# Substitutions in a minibinder against a Bacteroidota protein-tyrosine-phosphatase

Target phosphatase: MIHVLFVCLGNICRSPVAEGVFRKLVEDAGLSDAIQCDSAGTASYHIGNLPDRRMRQVAAQNGIQLIHKSRKLNGDDFYTFDYILAMDEINFDDIRNQSYRSSGFFYPEDRLFLYREFDPVQDGSSDVPDPYYEDISVFEDVFRMVERCGVQFLEFLIQKNQLKQ

Starting minibinder, 88 residues: MKELIEKTYRDFLEALEQAKRELTEEELEKILEKTIKGFKIELKNEMKKAEKQGKSEEEKLRVFYRTFRRFVFQFQESARKVKRRKAQ

This is the structural model for those sequences.
């Protein structure tokens, strides 16, 4: 069983939709018995909340129900998860720092990615943008972005771990 | 960090050997030319950014590592794309 964790700041916009999209991709590929995923936030602002209403609407329009309740990234996550996907460079640095604070060691560099490393579209940024203060079109852009990244990341996992569909 | 880069280089060599078995020399040369060009441009830009940010030598090595692993992924994806087209 491969465990995947998506991490952003508040765990209400970017990481929940990355989780929901990726879960559907895994299910559609017939790999639910091999891959599981979750999401978390680097901050505690929104613990216990459903994803942002706007992100839930965009996901629902694409057949994906986001039911994850926000939680904070914790020390056990660094032992539970085989891969951690950061939504932006700030999240990436926060994950590394929290891993070090928790155990005295940094999470393995070859299992920690910026999610957009898997984006086939190159627009000059390595970040999944935070849509929170933006209009609905940015929420739609984030959805398409995590969809593209999820397809390529699933391919990476299949090849790396020699999974059969 | 150097160990991770060396492992990534070995992963590239494996991907190259697989592509040699699956693609013609002409197809492979085209993919390599395109992805190496992209890698050179991306690496130059990332190193300029790192220097402007005042990153240490260790941090620059990490920037190289992430850029290089993205190149390997892009090469593998390009090779798979050509393979899929031939199967149609």
């Amino acid at each position: 069983m491969i465990h995947v964790l998506f991490v952003c700041l508040g765990n209400i916009c970017r990481s929940p939709v990355a989780e929901g999209v990726f879960r559907k991709l895994v299910e559609d590929a017939g790999l639910s018995d091999a891959i599981q995923c979750d999401s978390a936030g680097t901050a505690s602002y929104h613990i216990g909340n459903l994803p942002d209403r706007r992100m839930r609407q965009v996901a629902a329009q694409n057949g994906i129900q986001l039911i994850h309740k926000s939680r904070k990234l914790n020390g056990d996550d660094f032992y539970t998860f085989d891969y951690i996907l950061a939504m932006d460079e700030i999240n990436f640095d926060d994950i590394r720092n929290q891993s070090y604070r928790s155990s005295g060691f940094f999470y393995p560099e070859d299992r920690l990615f910026l999610y957009r490393e898997f984006d086939p579209v190159q627009d000059g940024s390595s970040d999944v943008p935070d849509p929170y203060y933006e209009d609905i079109s940015v929420f739609e852009d984030v959805f398409r972005m995590v969809e593209r990244c999820g397809v390529q990341f699933l391919e990476f996992l299949i090849q790396k771990n020699q999974l059969k569909q | 960090m150097k160990e991770l880069i060396e492992k990534t280089y070995r992963d590239f060599l494996e991907a190259l050997e697989q592509a040699k078995r699956e693609l013609t020399e002409e197809e492979l040369e085209k993919i390599l030319e395109k992805t190496i060009k992209g890698f050179k441009i991306e690496l130059k830009n990332e190193m300029k950014k790192a220097e402007k940010q005042g990153k240490s030598e260790e941090e620059k090595l990490r920037v190289f590592y992430r850029t290089f692993r993205r190149f390997v992924f892009q090469f593998q994806e390009s090779a798979r794309k050509v393979k899929r087209r031939k199967a149609q």

The site on the target included a short strand (Leu112 to Leu114), a helical segment (Arg116 to Phe118) and the loop from Asp119 to Asp127. Around these lay Glu109 and Asp110, a helix bearing Glu89, Phe92, Asp93 and Arg96, and another bearing Gln152, Glu155, Phe156, Gln159 and Lys160. The starting binder met this largely acidic surface mainly through its third helix.

All structures and binding effects were evaluated in silico, and none was measured. Each mutant was built on and compared with the reference, meaning the best design up to that point.

## 1. E77K

With E77K in helix 3, the binder was predicted to bind more weakly. Its Glu77 had rested against target Gln152, whereas the lysine mutant could not be placed reliably. Adding positive charge did not help here despite the acidic target, and the original contact did not explain why.

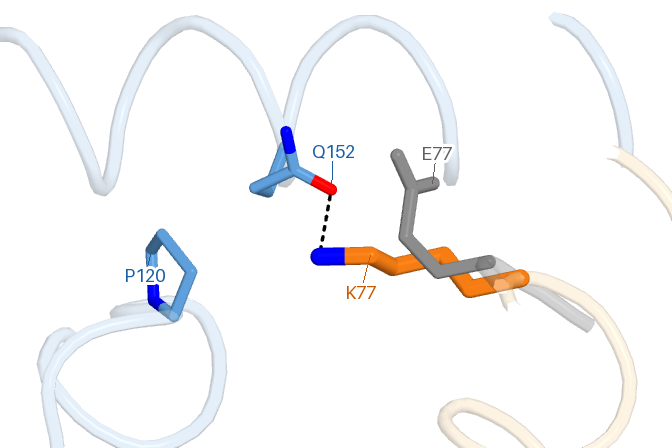
E77K is shown near target Pro120 and Gln152, with the old side chain gray, the new one orange and target residues blue. The close-ups each come from a single predicted structure, whose polar contacts are dashed; the text goes by what most predictions agree on, which may be fewer bonds.

## 2. R70D

Predicted affinity fell sharply with R70D, also in helix 3. Binder Arg70 had hydrogen-bonded to the backbone of target Arg116, Glu117 and Asp119 while lying against Glu117. The mutant had no dependable binding mode. Aspartate is short and cannot donate those bonds, and the nearby acids probably repelled it.

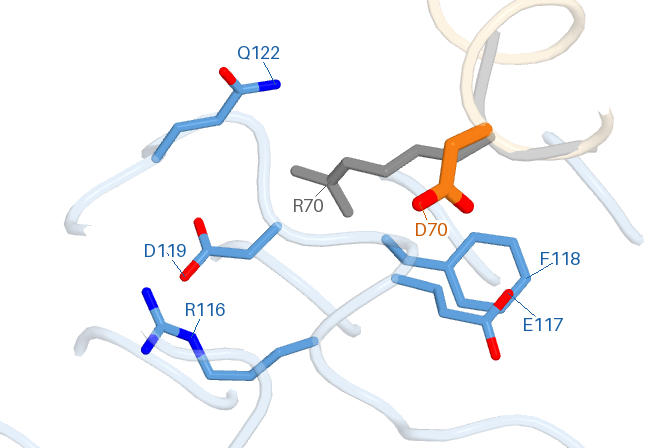
R70D is overlaid on the reference pose beside target Arg116, Glu117 and Asp119.

## 3. R66H and Q74L

The helix 3 pair R66H and Q74L was expected to reduce affinity greatly. In the reference, binder Arg66 only grazed target Phe92, Glu109 and Glu117, and binder Gln74 just reached target Gln122. Such light contacts hardly explained why the mutant's placement became uncertain. Loss of positive charge may have contributed, but neither substitution was tested alone.

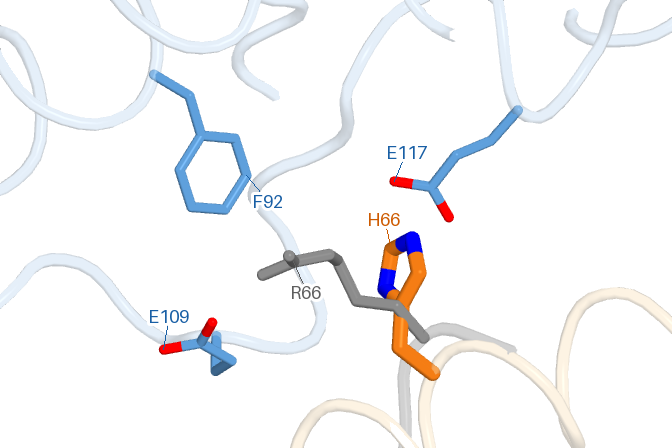
R66H is superimposed on the reference pose with target Phe92, Glu109 and Glu117.

## 4. Y65R and R70N

Predicted binding was much weaker when Y65R and R70N were combined in helix 3. Binder Tyr65 had leaned on target Glu109, and no trustworthy complex emerged for the mutant. Asparagine was probably too short to replace the backbone hydrogen bonds made by binder Arg70, although its share of the loss was unresolved. The pair preserved net charge, suggesting that charge alone was insufficient.

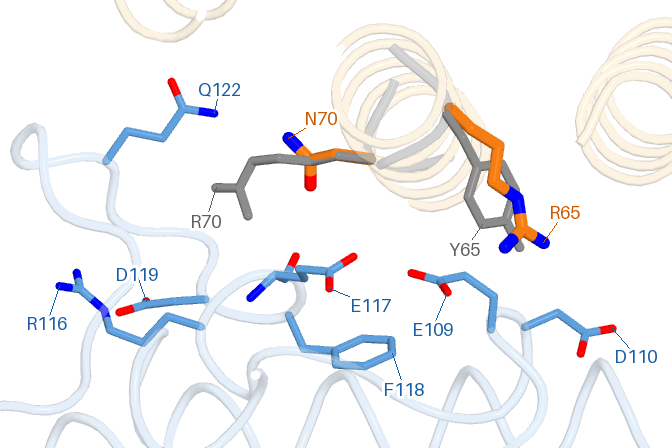
Y65R and R70N are mapped onto the reference pose near target Glu109, Arg116, Glu117 and Asp119.

## 5. F73T

The F73T mutant was predicted to bind far more weakly. Phe73, on binder helix 3, had sat against target Phe118 and Gln152. With threonine, the binder's position was poorly defined. A small, partly polar side chain probably offered too little hydrophobic surface to the target's aromatic ring.

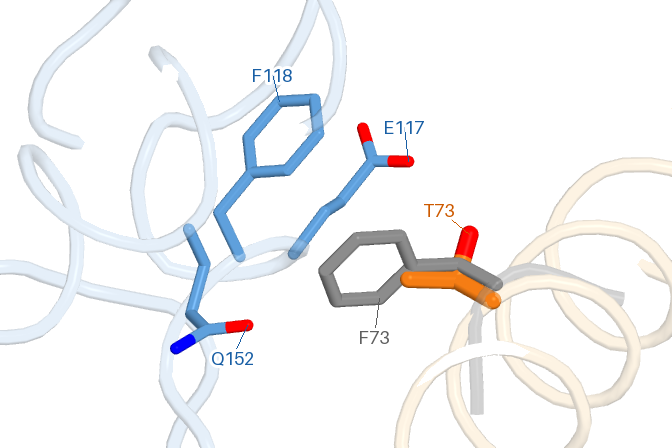
F73T is laid over the reference pose with target Glu117, Phe118 and Gln152.

## 6. F73I

The F73I mutant was predicted to bind far more tightly. Binder Ile73 kept the contact with target Phe118 and gave up the one with Gln152. Nearby, binder Gln74 gained hydrogen bonds to target Gln152 and the Glu117 backbone, and binder Arg70 gained one to the backbone of target Val121.

Isoleucine is branched like threonine but wholly nonpolar, and it is less bulky than phenylalanine. It may have preserved hydrophobic packing while letting its polar neighbours approach the target. This mutant replaced the starting design as the reference.

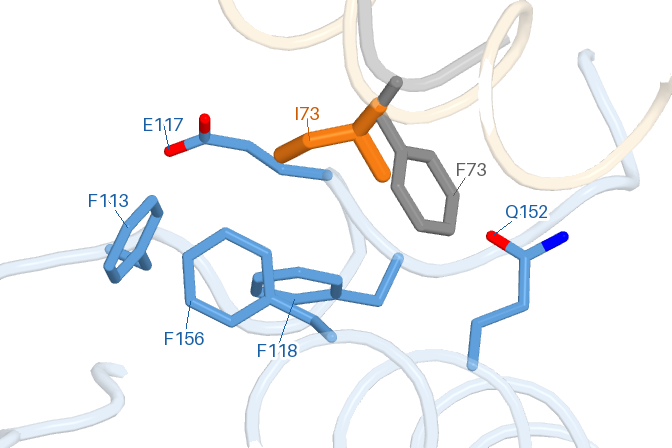
F73I is shown among target Phe113, Glu117, Phe118, Gln152 and Phe156.

## 7. R80L

R80L, farther along helix 3, left predicted affinity much lower. Binder Arg80 had formed a salt bridge with target Glu155 and lain along Glu155 and Gln159. The leucine mutant found no convincing orientation, plausibly because a shorter, uncharged side chain could not pair with the acid.

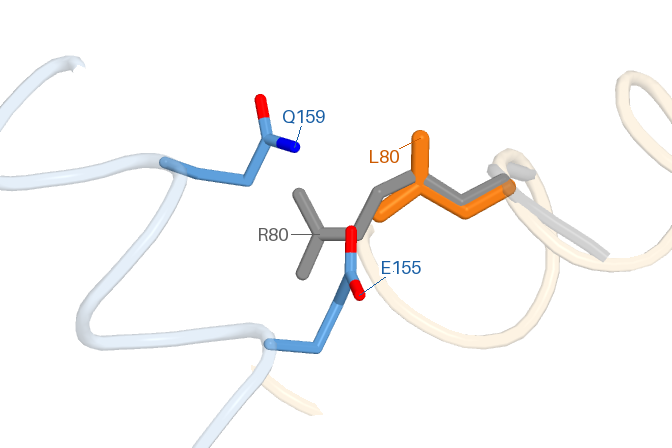
R80L is overlaid on the reference pose next to target Glu155 and Gln159.

## 8. R69Y

Predicted binding became far weaker with R69Y in helix 3. Binder Arg69 had hydrogen-bonded to the backbone of target Glu109 and Leu112, packed against Phe113 and formed a salt bridge with Glu117. The mutant's arrangement on the target was uncertain. Tyrosine could in principle pack against a ring, but it lacks the charge and multiple hydrogen-bond donors that this spot appeared to need.

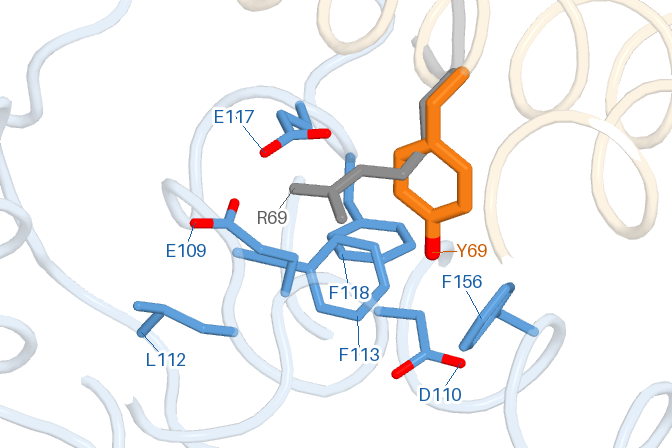
R69Y is superimposed on the reference pose among target Glu109, Leu112, Phe113 and Glu117.

## 9. L4E and R80L

Combining L4E in helix 1 with R80L was expected to reduce affinity severely. Binder Leu4 had rested on target Glu109 and Asp110, where a glutamate might be repelled. No reliable complex was obtained, but R80L had already had that effect alone, so the cost of L4E remained unknown.

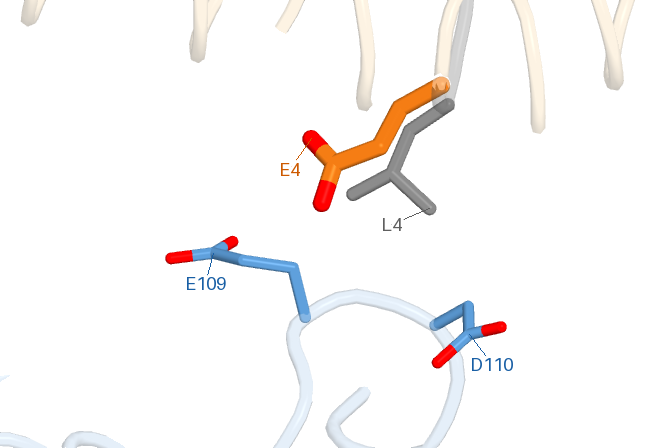
L4E is mapped onto the reference pose beside target Glu109 and Asp110.

## 10. E42N and E77L

Predicted affinity rose with E42N in helix 2 and E77L in helix 3. Binder Glu42 had only brushed target Gln122 and Ser126, whereas Asn42 hydrogen-bonded to the backbone of target Gly124. Binder Leu77 retained the packing against target Gln152 and extended it to Glu155. Elsewhere, binder Asn45 gained a hydrogen bond to the target's Gly124 backbone, binder Glu46 gained one to target Ser126, and binder Lys55 formed a salt bridge with target Glu89.

Both substitutions removed negative charge facing an acidic surface, which may have helped helix 2 settle against the target loop. Neither could be credited separately, and both were carried forward in the new reference.

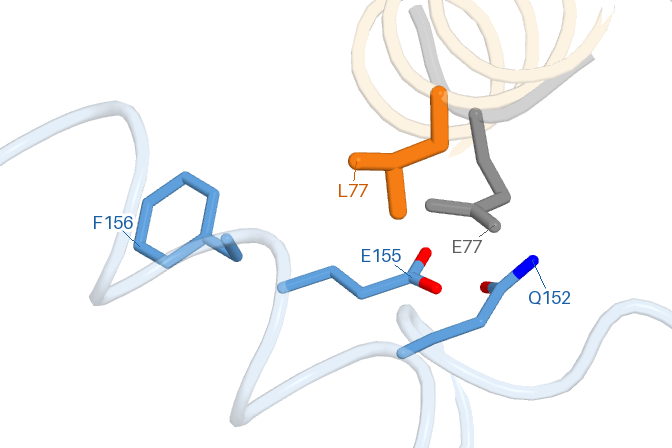
E77L is shown with target Gln152, Glu155 and Phe156.

## 11. T35S

T35S in helix 2 left predicted affinity essentially unchanged. Binder Thr35 had made only a glancing contact with target Gln122, and serine made no persistent contact. The missing methyl group apparently mattered little, and the reference was kept.

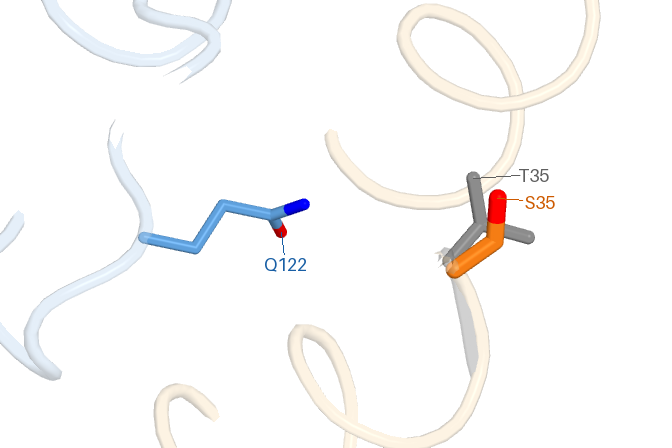
T35S is shown near target Gln122.

## 12. K34R and N45H

With K34R and N45H in helix 2, predicted binding was about as strong as before. Binder Arg34 skimmed target Gln122, as lysine had. Binder His45, like asparagine, lay against target Gly124 and hydrogen-bonded to its backbone. These preserved roles were consistent with the outcome, although a salt bridge between binder Arg84 and target Glu155 disappeared. Neither substitution was retained.

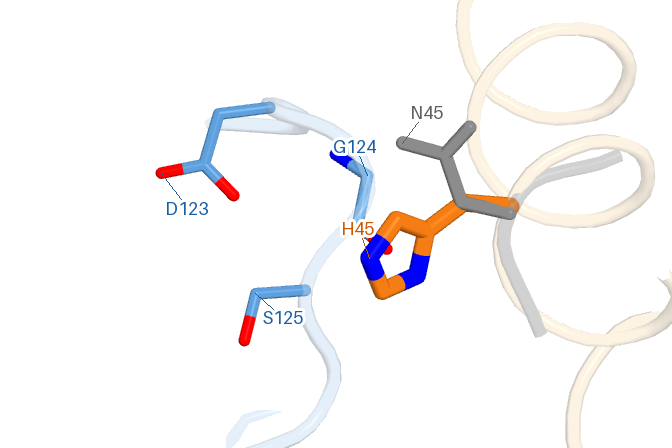
N45H is shown alongside target Asp123, Gly124 and Ser125.

## 13. R70K and Q74Y

The mutant carrying R70K and Q74Y in helix 3 was predicted to bind much more weakly. Binder Lys70 still touched target Glu117 but lacked arginine's hydrogen bonds to the backbone of target Arg116, Val121 and Ser125. Binder Tyr74 rested on target Gln122, giving up glutamine's bonds to target Gln152 and the Glu117 backbone. Binder Asn42, Asn45 and Glu46 also lost their hydrogen bonds to the target loop, and a new salt bridge from binder Arg62 to target Glu109 did not compensate.

Since charge was conserved, hydrogen-bond geometry was the likelier cause, though the two substitutions could not be separated.

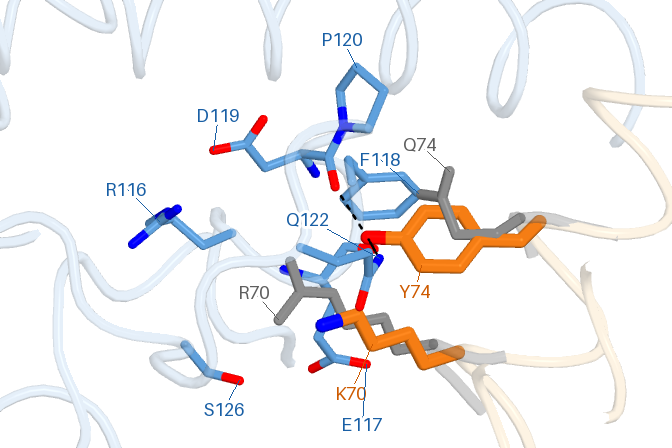
R70K and Q74Y are shown with target Arg116, Glu117, Asp119, Gln122 and Ser126.

## 14. T35L

T35L made no appreciable difference to predicted affinity. Like threonine, binder Leu35 scarcely reached target Gln122, and a salt bridge gained between binder Arg62 and target Glu109 brought no evident benefit. Together with T35S, this suggested a tolerant position at the edge of the interface. Thr35 stayed in the reference.

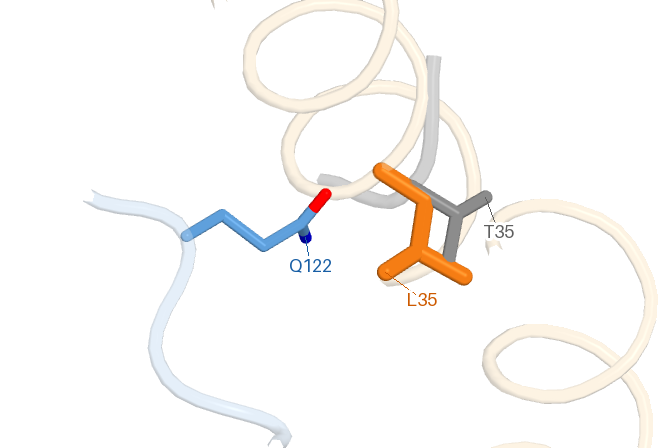
T35L is shown beside target Gln122.

## 15. R66M and I73A

Predicted affinity fell steeply with R66M and I73A in helix 3. In this reference, binder Arg66 formed a salt bridge with target Glu89 and lay against Phe92 and Leu114, while binder Ile73 met target Phe118. The mutant could not be positioned with confidence. Methionine cannot form the salt bridge and alanine offers little packing surface, so either or both could have been responsible.

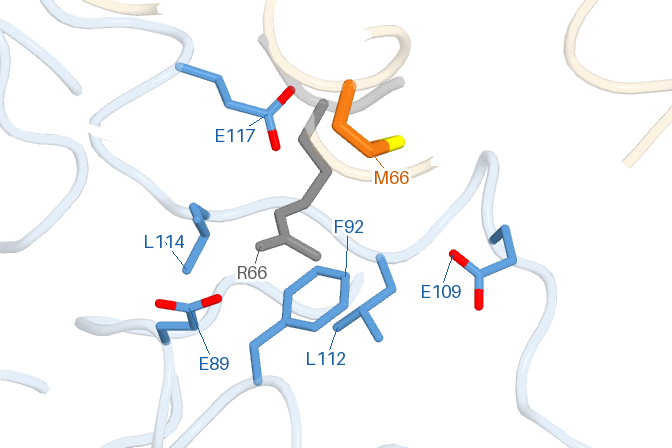
R66M is laid over the reference pose near target Glu89, Phe92 and Leu114.

## 16. E46Q

E46Q in helix 2 was expected to enhance affinity. Binder Glu46 had hydrogen-bonded to target Ser126 but sat close to the like charge of target Glu89. Glutamine kept that bond and added one to the backbone of target Gly124. Relief of the repulsion, together with the new bond, probably outweighed two losses: the hydrogen bond from binder Asn45 to target Gly124 and the salt bridge from binder Lys55 to target Glu89. The substitution was retained.

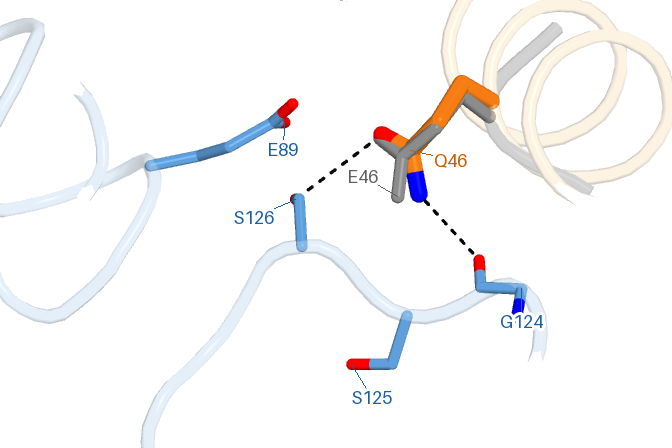
E46Q is shown with target Glu89, Gly124, Ser125 and Ser126.

## Final design

The best design was mutant 16, which carried E42N, E46Q, F73I and E77L. It was predicted to bind far more tightly than the starting binder, through a confidently modelled interface.

Final sequence: MKELIEKTYRDFLEALEQAKRELTEEELEKILEKTIKGFKINLKNQMKKAEKQGKSEEEKLRVFYRTFRRFVIQFQLSARKVKRRKAQ

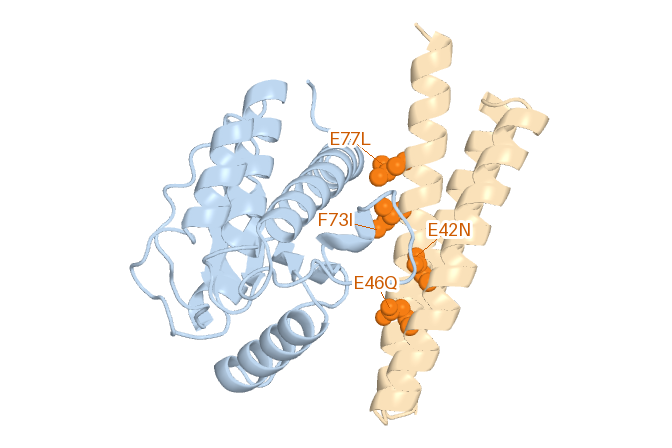
The whole final complex is shown with the target pale blue, the binder pale orange and the side chains that differ from the start as orange spheres.

## What the target wants from a binder

The predictions favored arginines along binder helix 3. Arg69 and Arg70 bonded to the target backbone, and Arg80 paired with target Glu155. Single substitutions at each greatly weakened predicted binding. At binder position 73, a medium-sized hydrophobic side chain suited target Phe118, with isoleucine well ahead of phenylalanine and threonine well behind. Binder Arg66, Gln74 and Leu77 added a salt bridge, hydrogen bonds and packing, respectively, although support for them came from paired substitutions.

On helix 2, the predictions favored neutral hydrogen-bonding side chains facing the target loop around Gly124: glutamine at 46 and, less certainly, asparagine at 42. Binder positions 34, 35 and 45 tolerated the replacements tried.

The changes to avoid were replacing the interface arginines, putting an acid at binder position 46 or 70, putting lysine at 77, and making position 73 either small and polar or as bulky as phenylalanine.